Side-chain choices for an antibody Fv against a Levilactobacillus DUF2187 protein

The most distinctive residue at this site is a lysine on a target helix, which sits between two aspartates of the starting antibody's light chain. The target is a DUF2187 domain-containing protein from Levilactobacillus, possibly just one domain of it, and much of the remaining site is strand and loop dotted with acidic side chains.

Target sequence: MAEIKIGDYVAAEKFGPLEHDFTGEVTKVYDNSVLVEIREYDPADKTAVGDMNNRAVVRKTAAKVTGHVADEN

Starting Fv: VH: EVQLVQSGAEVKKPGASVKVSCKASGYGFIIYSLHWVRQAPGQGLEWIGYIHLLYGTPTYARKFQGRVTMTADTSTSTVYMELSSLRSEDTAVYYCARLARGYSYNRSYWGQGTLVTVSS VL: DVQVTQSPSSLSASVGDRVTITCRSSQSIDPDNGQSTLSWYLHKPGKAPQLLIYEISNRASGVPDRFSGSGSGTDFTLTISSLQPEDFATYYCQQSDVDSSTFGQGTKVEIK

All structures and effects here are model predictions, plausible but unverified by experiment. HC and LC mark the binder's heavy and light chains, and numbering runs sequentially along each chain, without an antibody scheme. Each mutant is made from the best design so far, the parent, and compared with it.

Versus the parent, HC Tyr105→Ile is probably an equally good binder. This CDR-H3 tyrosine rests against target Tyr9, whereas isoleucine only grazes target Arg39, and HC Tyr55 picks up a contact with target His20. The pairing of the two rings seems dispensable, or its loss is offset. The parent stays.

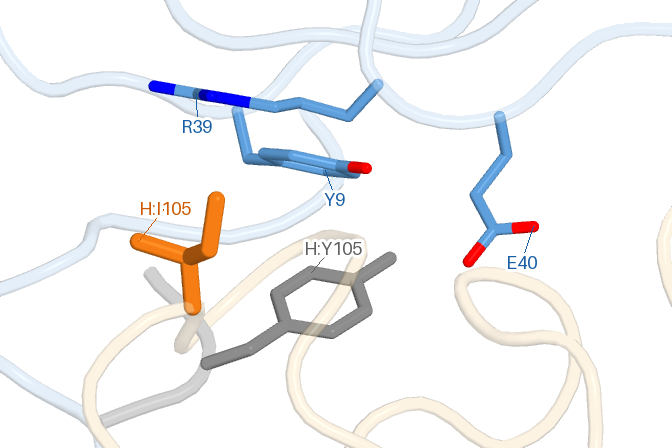
HC Tyr105→Ile, with the old side chain in gray, the new one in orange, and target Tyr9, Arg39 and Glu40 in blue. Throughout, dashed lines are the polar contacts of just the one model drawn; the description keeps to bonds found in a majority of the models.

HC Tyr32→Asp is classed by the prediction as strongly affinity-reducing. The tyrosine, in CDR-H1, lies against target Glu72 and hydrogen-bonds to it. The mutant cannot be placed reliably, but a reasonable inference is that aspartate gives up the ring's packing and brings a negative charge toward a carboxylate. Tyrosine is kept.

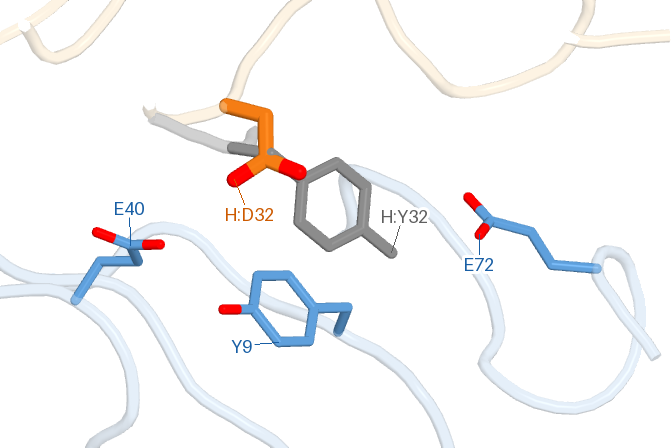
HC Tyr32→Asp, laid onto the parent's pose, with target Tyr9, Glu40 and Glu72.

HC Asn106→Ile likely makes the Fv a looser binder than the parent. The asparagine, in CDR-H3, only brushes target Asn73, and the mutant's pose is uncertain, so the contacts do not explain the loss. The mutation is dropped.

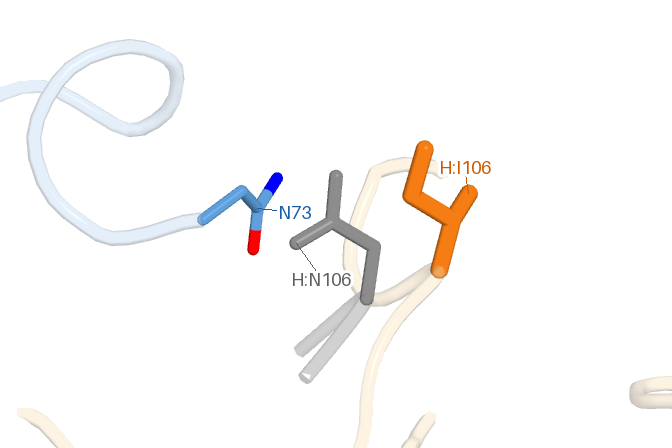
HC Asn106→Ile beside target Asn73.

The double mutant LC Gln35→Phe with LC Val98→Trp is predicted to be a much weaker binder than the parent. In CDR-L1, the glutamine hydrogen-bonds to target Tyr41 and Asn54 and touches Gly50. In CDR-L3, the valine fits against target Tyr41, Pro43 and Lys46. No dependable pose emerges for the mutant. Phenylalanine cannot make those hydrogen bonds and tryptophan may be too bulky, but the blame cannot be divided. Neither is kept.

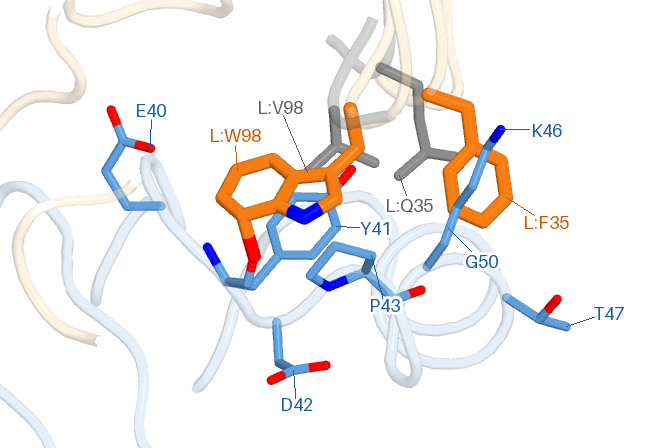
LC Gln35→Phe and LC Val98→Trp, with target residues including Tyr41, Pro43, Lys46 and Gly50.

Compared with the parent, HC Leu54→Phe is probably the weaker binder. This CDR-H2 leucine makes only glancing contact with target Phe22 and Thr23. A rigid ring may fit there less easily, although without a trustworthy pose that is a guess. Leucine stays.

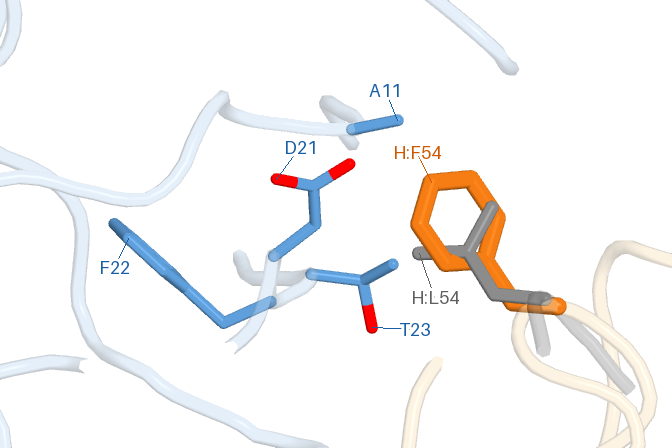
HC Leu54→Phe near target Ala11, Asp21, Phe22 and Thr23.

HC Ser33→Asn together with LC Asp99→Glu is computed to be affinity-reducing. The CDR-H1 serine hydrogen-bonds to target Glu40, and the CDR-L3 aspartate forms a salt bridge with target Lys46. Both replacements remain polar but are longer, which could upset closely spaced pairings. The mutant's placement is unclear and either mutation could be responsible, so both are left behind.

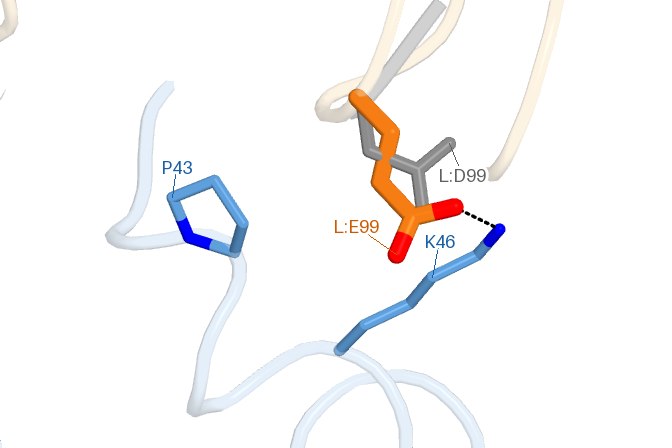
LC Asp99→Glu with target Pro43 and Lys46.

HC Ile31→Ala likely makes the Fv a tighter binder. The CDR-H1 isoleucine leans on target Tyr9 and Thr66. Alanine keeps both contacts, and its backbone now hydrogen-bonds to target Thr23. Nearby, HC Tyr32 meets target Tyr9, HC Leu54 settles on target Phe22, and HC Tyr55 hydrogen-bonds to the backbone of target Tyr41. The smaller side chain seems to let both loops seat more closely. This mutant becomes the parent.

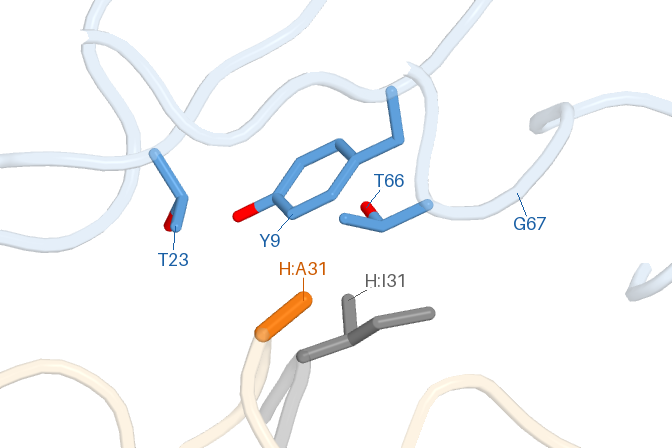
HC Ile31→Ala among target Tyr9, Thr23, Thr66 and Gly67.

The HC Tyr105→His mutant is expected to bind about as well as its parent. Histidine preserves the ring contact with target Tyr9. Hydrogen bonds from HC Tyr32 to target Glu72 and from HC Ser104 to target Arg39 disappear at no evident cost, which suggests that the earlier HC Tyr32→Asp penalty involves more than a lost hydrogen bond. The parent is unchanged.

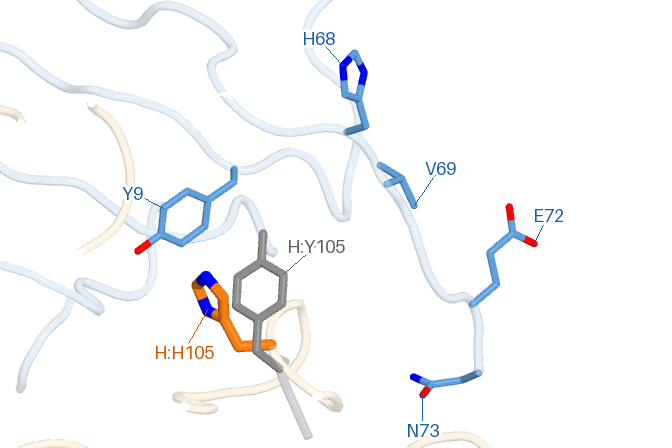
HC Tyr105→His with target Tyr9, His68, Val69, Glu72 and Asn73.

Versus the parent, LC Gln35→Lys is probably the weaker binder by a wide margin. Both side chains touch target Lys46, but lysine loses the glutamine's hydrogen bonds to target Tyr41 and Asn54. HC Tyr55 also loses a bond to the backbone of target Asp42. An amide both donates and accepts hydrogen bonds, while lysine only donates, and here it may also be repelled by the target's lysine. Glutamine stays.

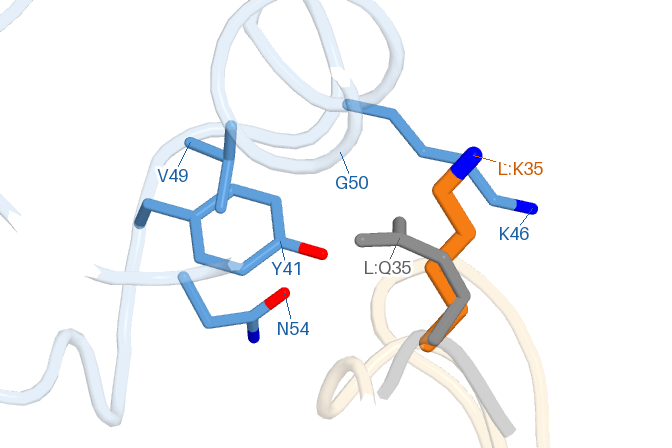
LC Gln35→Lys facing target Tyr41, Lys46, Val49, Gly50 and Asn54.

For HC Tyr50→Trp, the predicted verdict is strongly affinity-reducing. This CDR-H2 tyrosine only skims target Tyr41 and Pro43, and the mutant has no reliable pose, so direct contacts cannot account for so large an effect. The bigger ring might crowd neighboring loops. It is not carried forward.

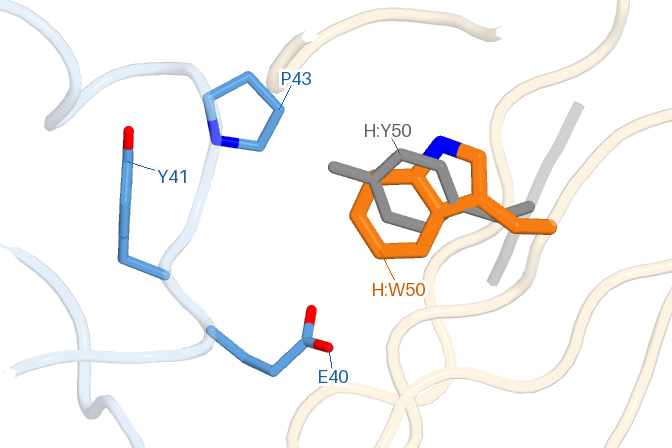
HC Tyr50→Trp near target Glu40, Tyr41 and Pro43.

LC Asp99→Ile likely loosens binding relative to the parent. Aspartate rests on target Pro43 and pairs with target Lys46, while isoleucine holds no consistent contact. Losing the salt bridge is the simplest explanation. The earlier glutamate mutant hints that length matters too, but it carries a second mutation. Aspartate is retained.

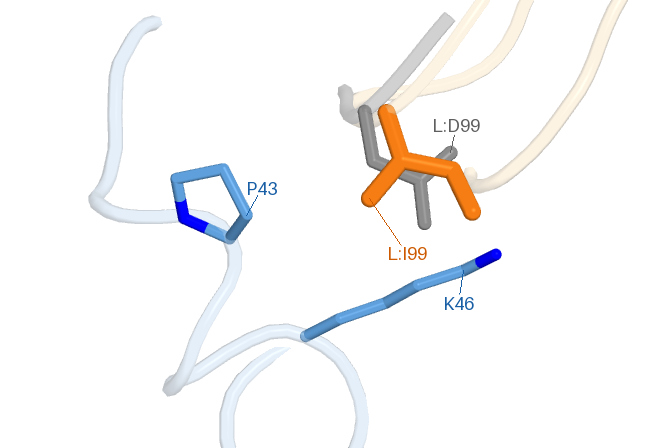
LC Asp99→Ile with target Pro43 and Lys46.

The HC Arg107→Gln mutant is modelled as a far weaker binder than the parent. The CDR-H3 arginine is only just in reach of target Glu72 and Asn73, and the mutant's geometry is unresolved. Such light contact explains little, though the charge may attract this acidic target from a distance, or the side chain may support the loop. Arginine stays.

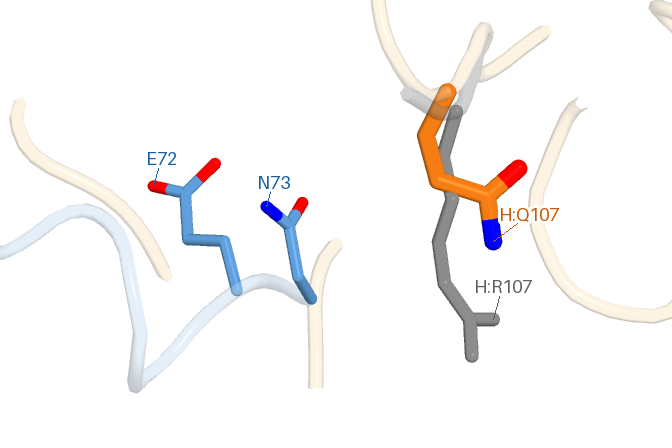
HC Arg107→Gln, laid onto the parent's pose, with target Glu72 and Asn73.

Against the parent, HC His52→Phe combined with HC Tyr105→Asn is probably the stronger binder. In CDR-H2, histidine touches and hydrogen-bonds to target Glu40. Phenylalanine gives up that bond but lies across both Glu40 and Tyr41. The new asparagine lets go of target Tyr9 and finds no lasting partner. HC Val2 gains contact with target Glu72, and HC Tyr55 trades its contacts with target Tyr41 and Asp42 for His20 and the Asp21 backbone.

Broader packing by phenylalanine is a plausible cause, since other replacements of HC Tyr105 are neutral, but neither mutation is tested alone. Both enter the new parent.

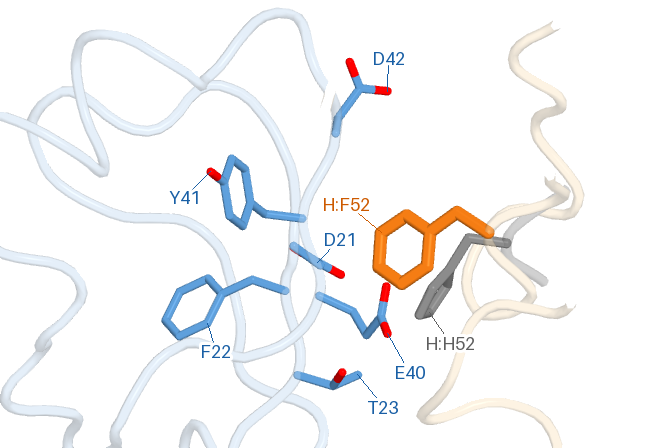
HC His52→Phe with target residues including Thr23, Glu40, Tyr41 and Asp42.

HC Tyr55→Ser comes out of the prediction as affinity-enhancing. This CDR-H2 tyrosine lies along target His20 and Asp21 and bonds to the latter's backbone. Serine instead sits against target Asp42 and hydrogen-bonds to it. HC Leu54 also reaches target Ala11, and LC Gln35 regains a bond to target Tyr41. A short hydroxyl side chain apparently suits this acidic loop better than a ring whose partners shift between designs. This mutant becomes the parent.

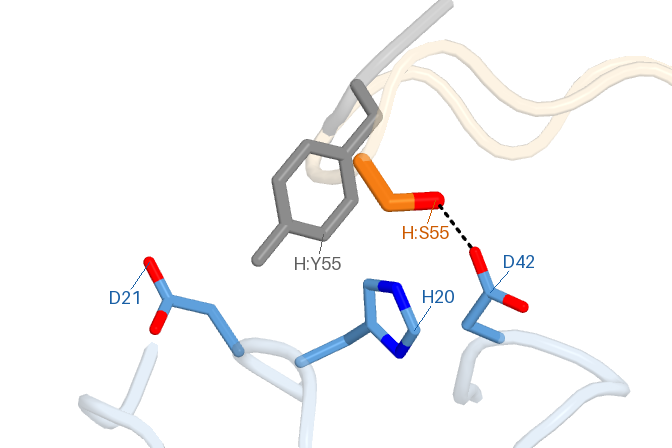
HC Tyr55→Ser with target His20, Asp21 and Asp42.

HC Thr57→Arg likely leaves binding neither tighter nor looser. The CDR-H2 threonine touches and hydrogen-bonds to target Asp42, and arginine substitutes a salt bridge. HC Leu54 gains target Thr23, HC Arg101 swaps packing against target Arg39 for a bond to its backbone, and the HC Ser104 backbone loses its bond to target Glu25. These exchanges may simply cancel, as an exposed salt bridge often adds little over a hydrogen bond. Threonine stays.

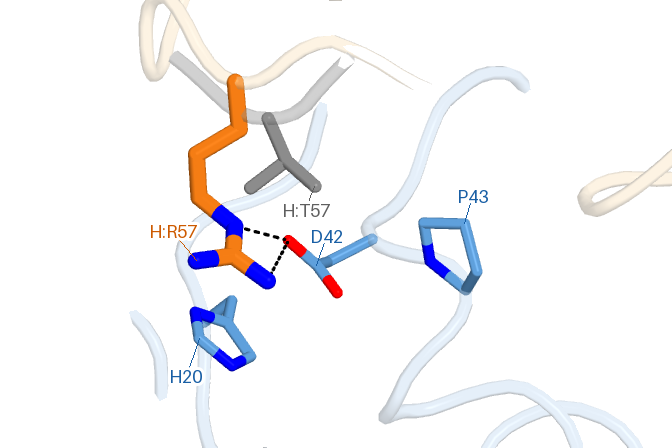
HC Thr57→Arg with target His20, Asp42 and Pro43.

The best design overall carries HC Ile31→Ala, His52→Phe, Tyr55→Ser and Tyr105→Asn, with the LC unchanged. It is predicted to bind far better than the starting Fv, with moderate confidence in the modelled interface.

Final Fv: VH: EVQLVQSGAEVKKPGASVKVSCKASGYGFIAYSLHWVRQAPGQGLEWIGYIFLLSGTPTYARKFQGRVTMTADTSTSTVYMELSSLRSEDTAVYYCARLARGYSNNRSYWGQGTLVTVSS VL: DVQVTQSPSSLSASVGDRVTITCRSSQSIDPDNGQSTLSWYLHKPGKAPQLLIYEISNRASGVPDRFSGSGSGTDFTLTISSLQPEDFATYYCQQSDVDSSTFGQGTKVEIK

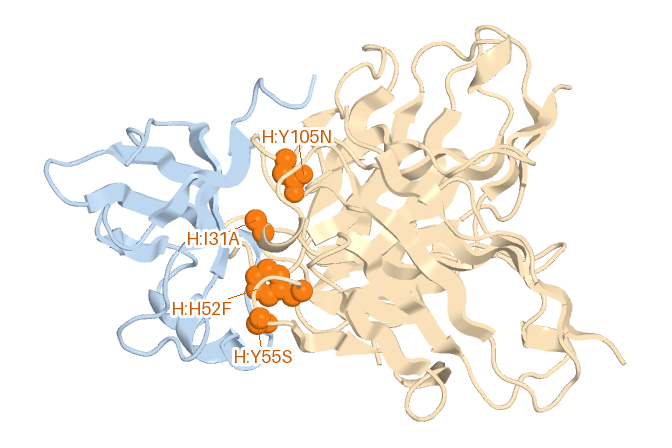
The final complex, with the target in pale blue, the binder in pale orange, and side chains that differ from the start as orange spheres.

Around the target's helix and the loop before it, the predictions favor LC Asp97 and Asp99 paired with target Lys46, an amide at LC 35 for target Tyr41 and Asn54, and, less certainly, a compact valine at LC 98. Around target Glu72 and Asn73, they favor the ring of HC Tyr32 and the positive charge of HC Arg107, alongside the untested salt bridge from HC Arg98. Small hydroxyl side chains serve other target carboxylates: HC Ser33 for Glu40, HC Ser55 and Thr57 for Asp42, and HC Ser104 for Glu25.

For shape, the predictions favor alanine at HC 31 and phenylalanine at HC 52, the latter seen only together with HC Asn105. HC 105 tolerates several side chains, and HC 57 accepts arginine. They disfavor an acid at HC 32, lysine at LC 35, removing the charge at LC 99 or HC 107, and extra bulk at HC 50 or HC 54, even where light contact makes it look as though there is room.